# A nanobody against a GFA family protein from *Lysobacter enzymogenes*

Target: MRTSLARNDVTESAIRGTCHCGTVEIVLATFPSTITECNCSLCRRYGVLWAYVEADQVLELPDPGLTDAYAWNGQNVDFLRCRDCGCITHWVPRKKGRTSRGINARIFDPELVAQSKRIFRDGANK

Starting nanobody, numbered sequentially along the chain: QVQLQESGGGLVQAGSSLRLACAATGSDFSLYVMGWYRQAPGKQRGMVAIINIFGRTHYADSVKGRFTISRDNAKNTVYLQMNSLKPEDTATYYCHARFHLPGSTSGTYYTYWGQGTQVTVSS

Co-folded model of the target and the binder:
């Protein structure tokens, strides 16, 4: 007898963040203990707090068809936002071989953000 | 207890159409982002299509213009209409449901997978 089973796909320790409408989900193995406020011209307009992670810490990223990209200033990274609600979700590097990611910490439970050490990055003077 | 049951898979020739259905029981799935994912042997599972709680749809680039996802919340059923099938669409197709409350500040997350249905497209 074959049964259809439905269950959670990832472990209970995984940390999930979503855009407001739910279209984009990002799943992390752990939530970073530090989050970064960057004052560069783009980041200050986004109002985002960056959780910088390596690719192996990211259990799930959204399919590229769920997001739109914006690149500026040397075009080193793609800044991604939900195609539906416009929430800024993450950036990915444009160069092959780079494994770093920036994840918008504010798409996660606000208590995780409140527990993390906030640090400042002077991106306006780079 | 939540259950997802896929149906409608099979063996077809390239250029044919199939319609997959995923019947959901055990919860009100109008509050779920529903989707279809697929996995071919030796490859990672990938998104095919999703439909969010507001009815907006999104597709992987490889299927845009050929596949259509839809939902009937009264029947707790999500569908995938697959037109112009290609051999590269051959895979096990999985129904996926993810709970989402846009007004909630706490992340209570429930996700569910179906058992999968095989789609095989011969040239």

Every structure and every effect on binding described here is a computer prediction, not a measurement.

## Candidate 1

It seems that Phe54Met/Arg56Asn/Thr111Trp, placed in the starting design, is unfavorable to predicted binding. In the binder's CDR2, Phe54 lies against target Cys21, a contact methionine does not hold. Asn56 hydrogen-bonds to target Asp84 but gives up a positive charge beside that acid. In CDR3, Trp111 rests on target Asp9 and Arg16, where threonine had only glancing contacts. The CDR2 losses may outweigh that gain, and we keep the starting design.

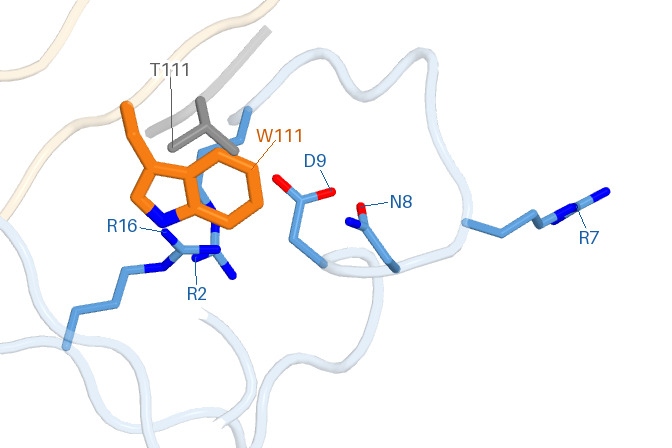
Thr111Trp near target Asn8, Asp9 and Arg16, with the old side chain gray, the new one orange and target residues blue. Here and below, any dashes link polar atoms that lie close in one sampled model; the description keeps to bonds found in a majority of the models.

## Candidate 2

The binder with Gly107Ile should bind the target more avidly than the starting design. This CDR3 position only grazes target Asp109 with either residue, though binder His58 gains contact with target Arg83. Local contacts hardly explain the improvement; perhaps replacing flexible glycine with a branched residue steadies the loop. This becomes the best design so far.

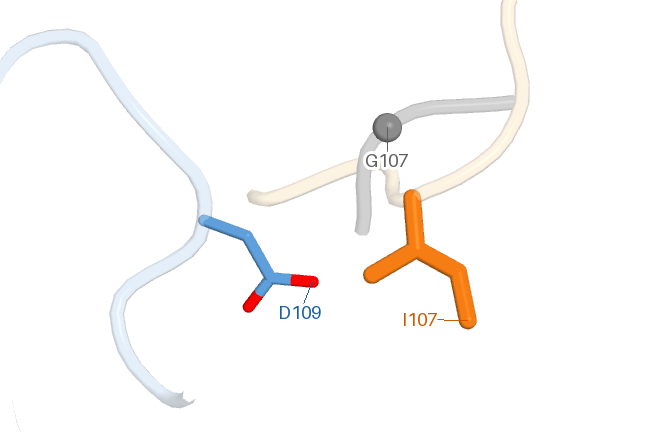
Gly107Ile beside target Asp109.

## Candidate 3

Let's talk about Pro102Leu/Tyr112Leu, both in CDR3. The pair is predicted to hurt binding badly. Pro102 sits against target His20 and hydrogen-bonds to it through the backbone, whereas leucine scarcely reaches it. Leu112 loses the tyrosine's contact with target Leu5. The binder shifts, and its His100 loses the hydrogen bond to the backbone of target Gly22. Either edit could be responsible, and neither is kept.

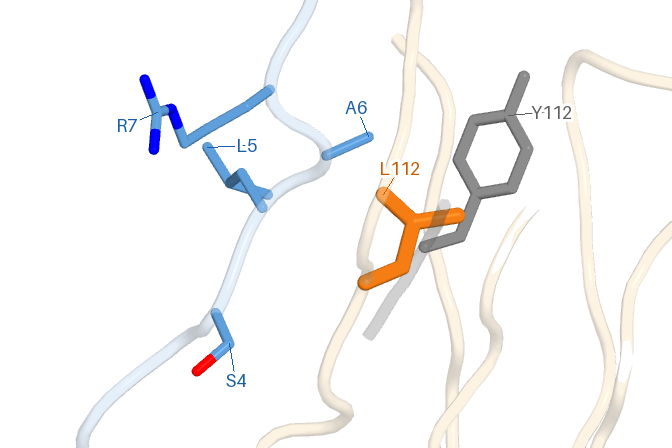
Tyr112Leu near target Ser4, Leu5, Ala6 and Arg7.

## Candidate 4

If Thr105Pro/Thr108Val is made, predicted binding is comparable to that of the best design so far. Binder Thr105 leans on target Pro110 and proline does not, so that CDR3 contact appears dispensable. Position 108 has no lasting contact either way. The edits are not carried forward.

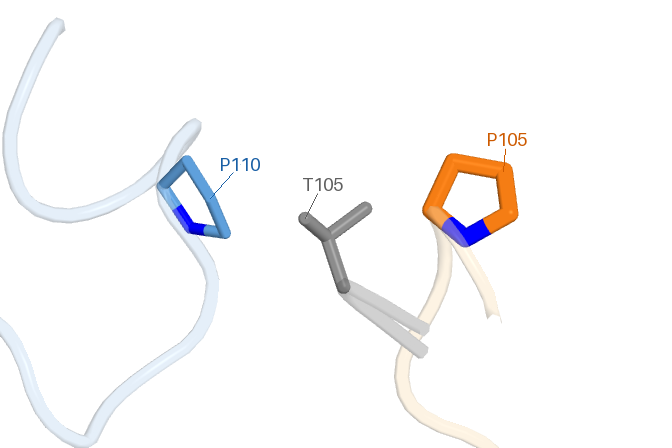
Thr105Pro near target Pro110.

## Candidate 5

It seems that Tyr110Ala is inconsequential for predicted binding. Neither side chain at this CDR3 position engages the target consistently, which probably explains why a whole aromatic ring can go at no cost. The tyrosine stays for now.

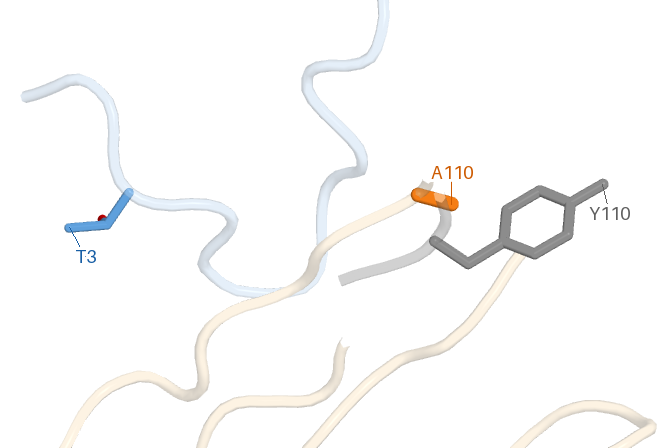
Tyr110Ala with target Thr3.

## Candidate 6

The binder with Thr57Ala/Tyr112Phe is expected to bind more avidly than the best design so far. Position 57, in CDR2, stays clear of the target. Without its hydroxyl, the ring at 112 moves from target Leu5 to Ala6, Arg7 and Asn8 as the binder shifts. Binder Thr111 gains a backbone-to-backbone hydrogen bond with target Asp9, and framework Gln115 meets target Ser4, while His58 leaves target Arg83. A better fit along the target's N-terminal stretch is a plausible cause, though neither edit is tested alone. Both are carried forward.

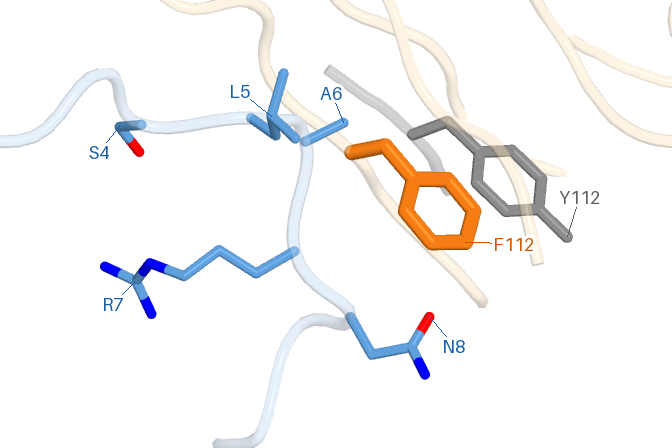
Tyr112Phe alongside target Ser4 through Asn8.

## Candidate 7

Now consider Asn52Ala, in CDR2. It is predicted to weaken binding greatly. The asparagine hydrogen-bonds to target Thr23 and Asp84, linking loops that lie far apart in sequence. Alanine is too short for more than a faint touch and has no polar group to offer. With nothing else edited, the lost bonds are the likely cause, and Asn52 stays.

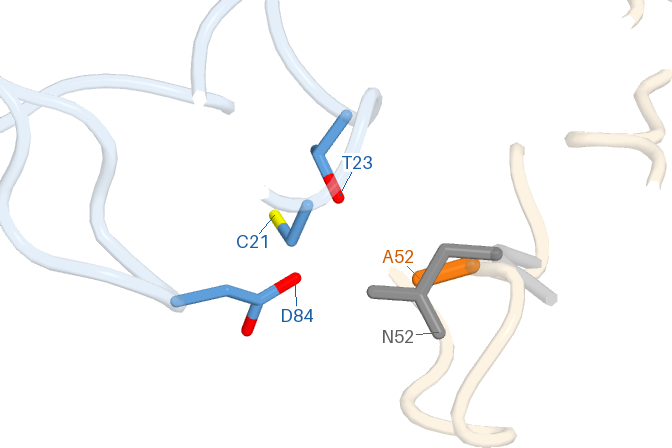
Asn52Ala near target Cys21, Thr23 and Asp84.

## Candidate 8

With Ile50Leu/Leu101Asp/Tyr110Leu, predicted binding is better. Leu50, in CDR2, fills against target Thr23 and Leu66 as isoleucine does, and CDR3 positions 101 and 110 remain out of contact. The gains appear elsewhere. Binder Ile107 settles against target Gly17 and makes a backbone hydrogen bond to Asp109, while binder Tyr109 gains a hydrogen bond to target Arg16.

In exchange, binder His58 lets go of target Asp84, and Pro102 sits less closely against target His20. CDR3 may simply be seated better, but no single edit can be credited. This is now the best design so far.

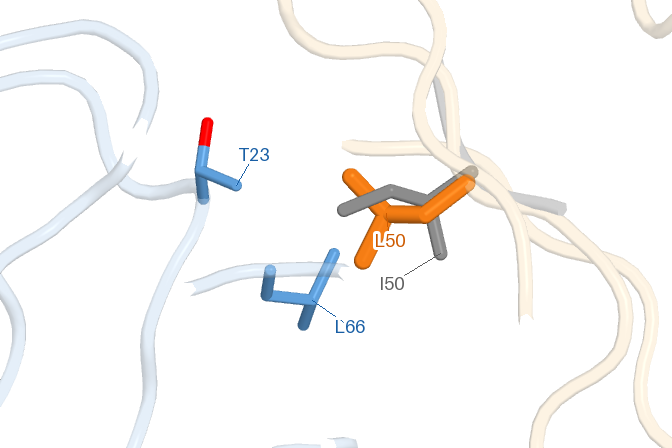
Ile50Leu beside target Thr23 and Leu66.

## Candidate 9

It appears that Leu50Ile/Ile107Ser/Leu110Asp, placed in the best design so far, is unfavorable to predicted binding. Position 50 keeps its partners and position 110 still has none. Binder Ile107, however, lies against target Gly17 and Phe108, and small, polar serine loses those contacts along with the backbone bond to target Asp109. Binder Tyr109 also drops its new hydrogen bond to target Arg16. I suspect position 107 most, although it is not isolated. The edits are discarded.

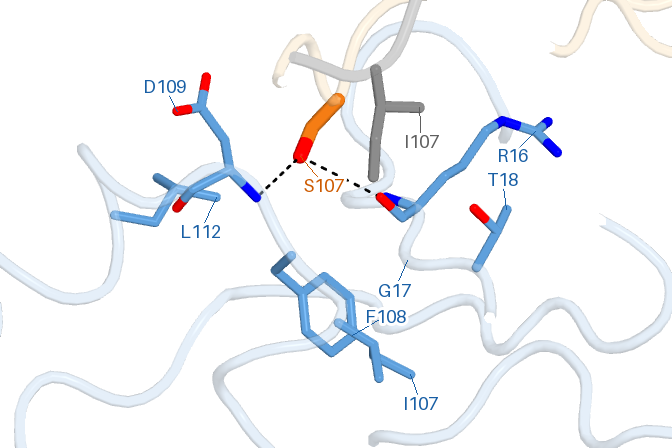
Ile107Ser near target Arg16, Gly17, Phe108 and Asp109.

## Candidate 10

The binder with Leu50Thr/Arg56Glu/Tyr109Phe should bind far less avidly than the best design so far. Each edit has a plausible cost. The smaller Thr50 loses target Thr23 and only skims Leu66. Arg56 forms a salt bridge with target Asp84, and glutamate puts a like charge there instead. Phe109 still lies on target Arg16 but loses the tyrosine's hydrogen bond. None is kept.

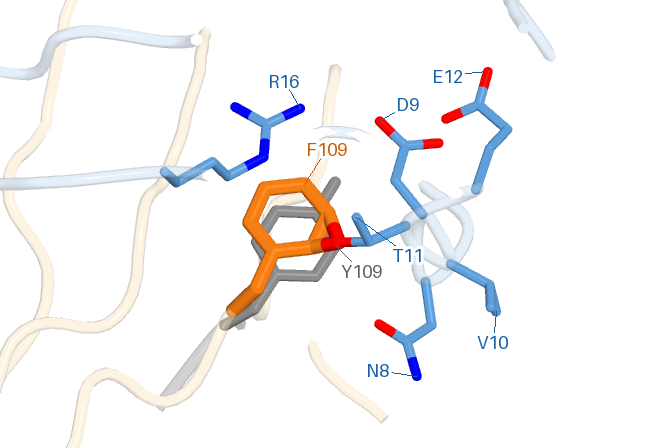
Tyr109Phe near target Asp9, Thr11, Glu12 and Arg16.

## Candidate 11

Let's talk about Pro102Asn. In the model, it hurts binding. As with leucine earlier, the backbone hydrogen bond to target His20 disappears and the binder shifts. Its Leu50 comes off target Thr23, and its Ile107 off target Gly17 and Phe108. Since a greasy and a polar replacement both lose the bond, proline's rigid ring probably holds the backbone in position. Pro102 stays.

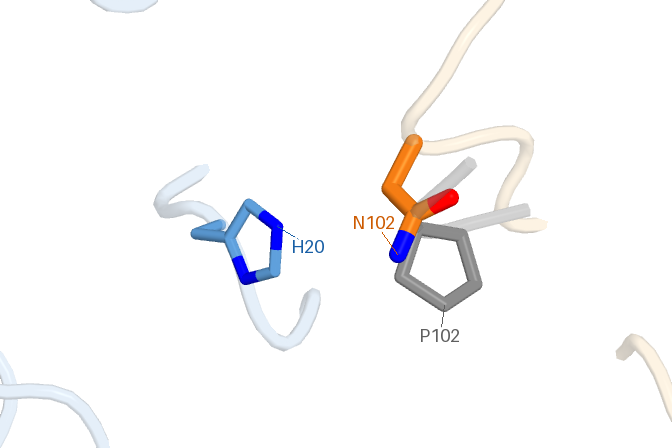
Pro102Asn beside target His20.

## Candidate 12

If Tyr59Phe/Thr105Asn is made, binding is expected to be about the same. Both positions are peripheral before and after: CDR2 residue 59 brushes target Asp63 and Gly65, and CDR3 residue 105 brushes target Asp109 and Pro110. The best design so far is unchanged.

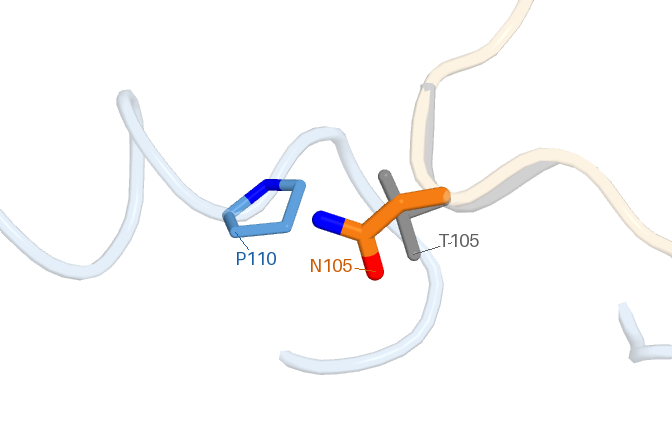
Thr105Asn near target Pro110.

## Candidate 13

It seems that Val33Gln/Asn52Ser/Ile107Thr is highly unfavorable to predicted binding. In CDR1, compact Val33 sits against target Gly22, which the longer, polar glutamine merely grazes. Ser52 is apparently too short to hydrogen-bond to target Thr23 and Asp84. Thr107 is branched like isoleucine but holds none of its contacts, and the binder shifts. Given the result with alanine, losing Asn52 could account for much of this. All three are dropped.

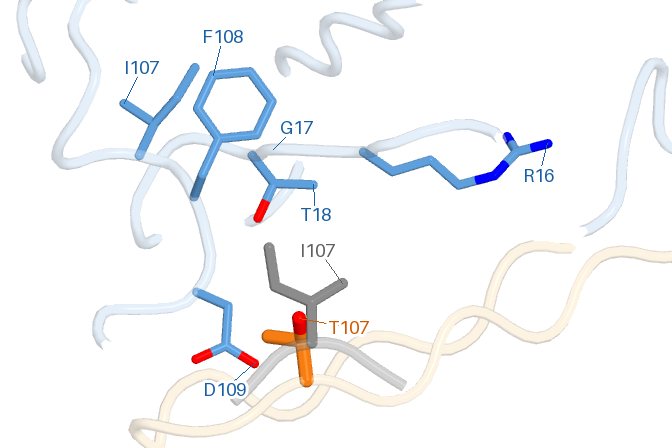
Ile107Thr near target Gly17, Phe108 and Asp109.

## Candidate 14

The binder with Leu50Gly should bind much less avidly than the best design so far. Removing the side chain ends its contact with target Thr23 and Leu66, presumably leaving a gap, and a regained hydrogen bond from binder His58 to target Asp84 does not compensate. Together with the threonine variant, this suggests that the site needs hydrophobic bulk. Leu50 stays.

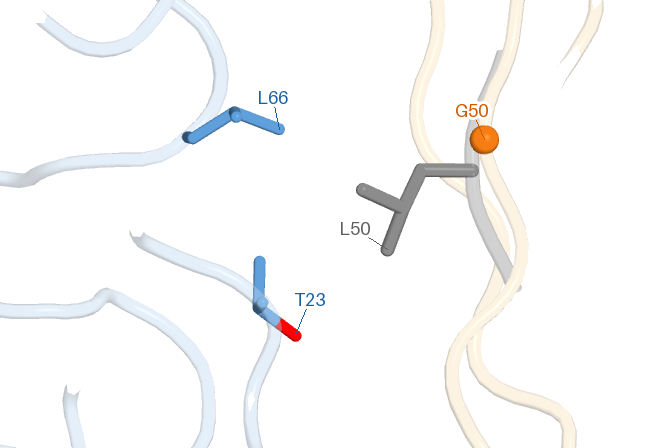
Leu50Gly beside target Thr23 and Leu66.

## Candidate 15

Next comes Asn52Tyr. It is predicted to damage binding severely. The ring lies against target Thr23 and Leu66 but replaces none of the asparagine's hydrogen bonds. Its bulk also seems to displace its neighbors: binder Val33 loses target Gly22, and framework Met47 loses target Asp63 and Leu66. We keep the asparagine.

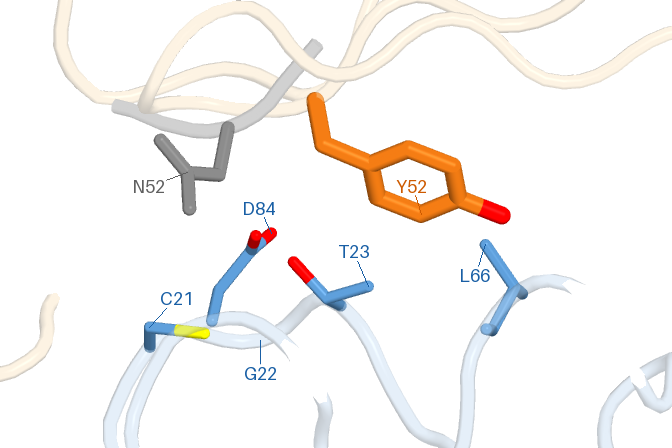
Asn52Tyr among target Gly22, Thr23, Leu66 and Asp84.

## Candidate 16

If Asn52Leu/Arg56Tyr/Tyr109Arg is made, predicted binding is much poorer. Leu52 is close to asparagine in size and touches target Thr23, but its side chain cannot hydrogen-bond. Tyr56 loses the salt bridge and contact with target Asp84. Arg109 remains against target Arg16, itself positive, with its hydrogen bond now going to the backbone of target Ala14. Binder Val33 and Leu50 also lose their contacts. The costs cannot be separated, and the edits are set aside.

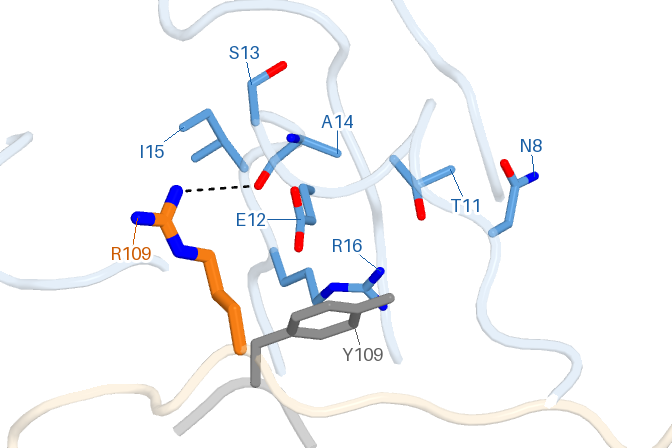
Tyr109Arg near target Glu12, Ala14 and Arg16.

## The resulting design

The best design overall is candidate 8, which differs from the start by Ile50Leu/Thr57Ala/Leu101Asp/Gly107Ile/Tyr110Leu/Tyr112Phe. It is predicted to bind far better than the starting nanobody, and its interface is modelled with confidence.

Final sequence: QVQLQESGGGLVQAGSSLRLACAATGSDFSLYVMGWYRQAPGKQRGMVALINIFGRAHYADSVKGRFTISRDNAKNTVYLQMNSLKPEDTATYYCHARFHDPGSTSITYLTFWGQGTQVTVSS

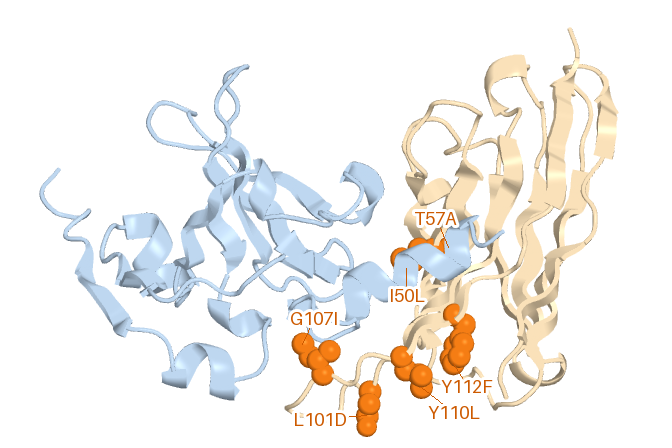
The final complex, with the target pale blue, the binder pale orange and side chains that differ from the start as orange spheres.

## What this target wants from a binder

The predictions favor a close fit around the target's His20 to Thr23 loop and the neighboring Leu66 and Asp84. Binder position 52 wants asparagine, whose amide bridges target Thr23 and Asp84; every design with a smaller, larger or nonpolar residue there fares far worse. Position 50 wants leucine or isoleucine against target Thr23 and Leu66, and position 102 wants proline beside target His20. Binder Arg98, salt-bridged to target Glu25, and His100, bonded to the backbone of target His20 and Gly22, also carry the interface, though neither is ever edited.

Position 107 does best with isoleucine, which ends up against target Gly17 and Phe108. Evidence from combined edits also favors binder Val33 at target Gly22, Phe54 at target Cys21, a positive Arg56 at target Asp84 and Tyr109 at target Arg16. Phe112 arrives with an improvement but holds no steady contact in the final model, while binder positions 59, 105, 108 and 110 look tolerant.

The predictions argue against replacing Asn52 or Pro102, shrinking the side chain at 50, putting a small polar residue at 107, or placing an acid opposite target Asp84.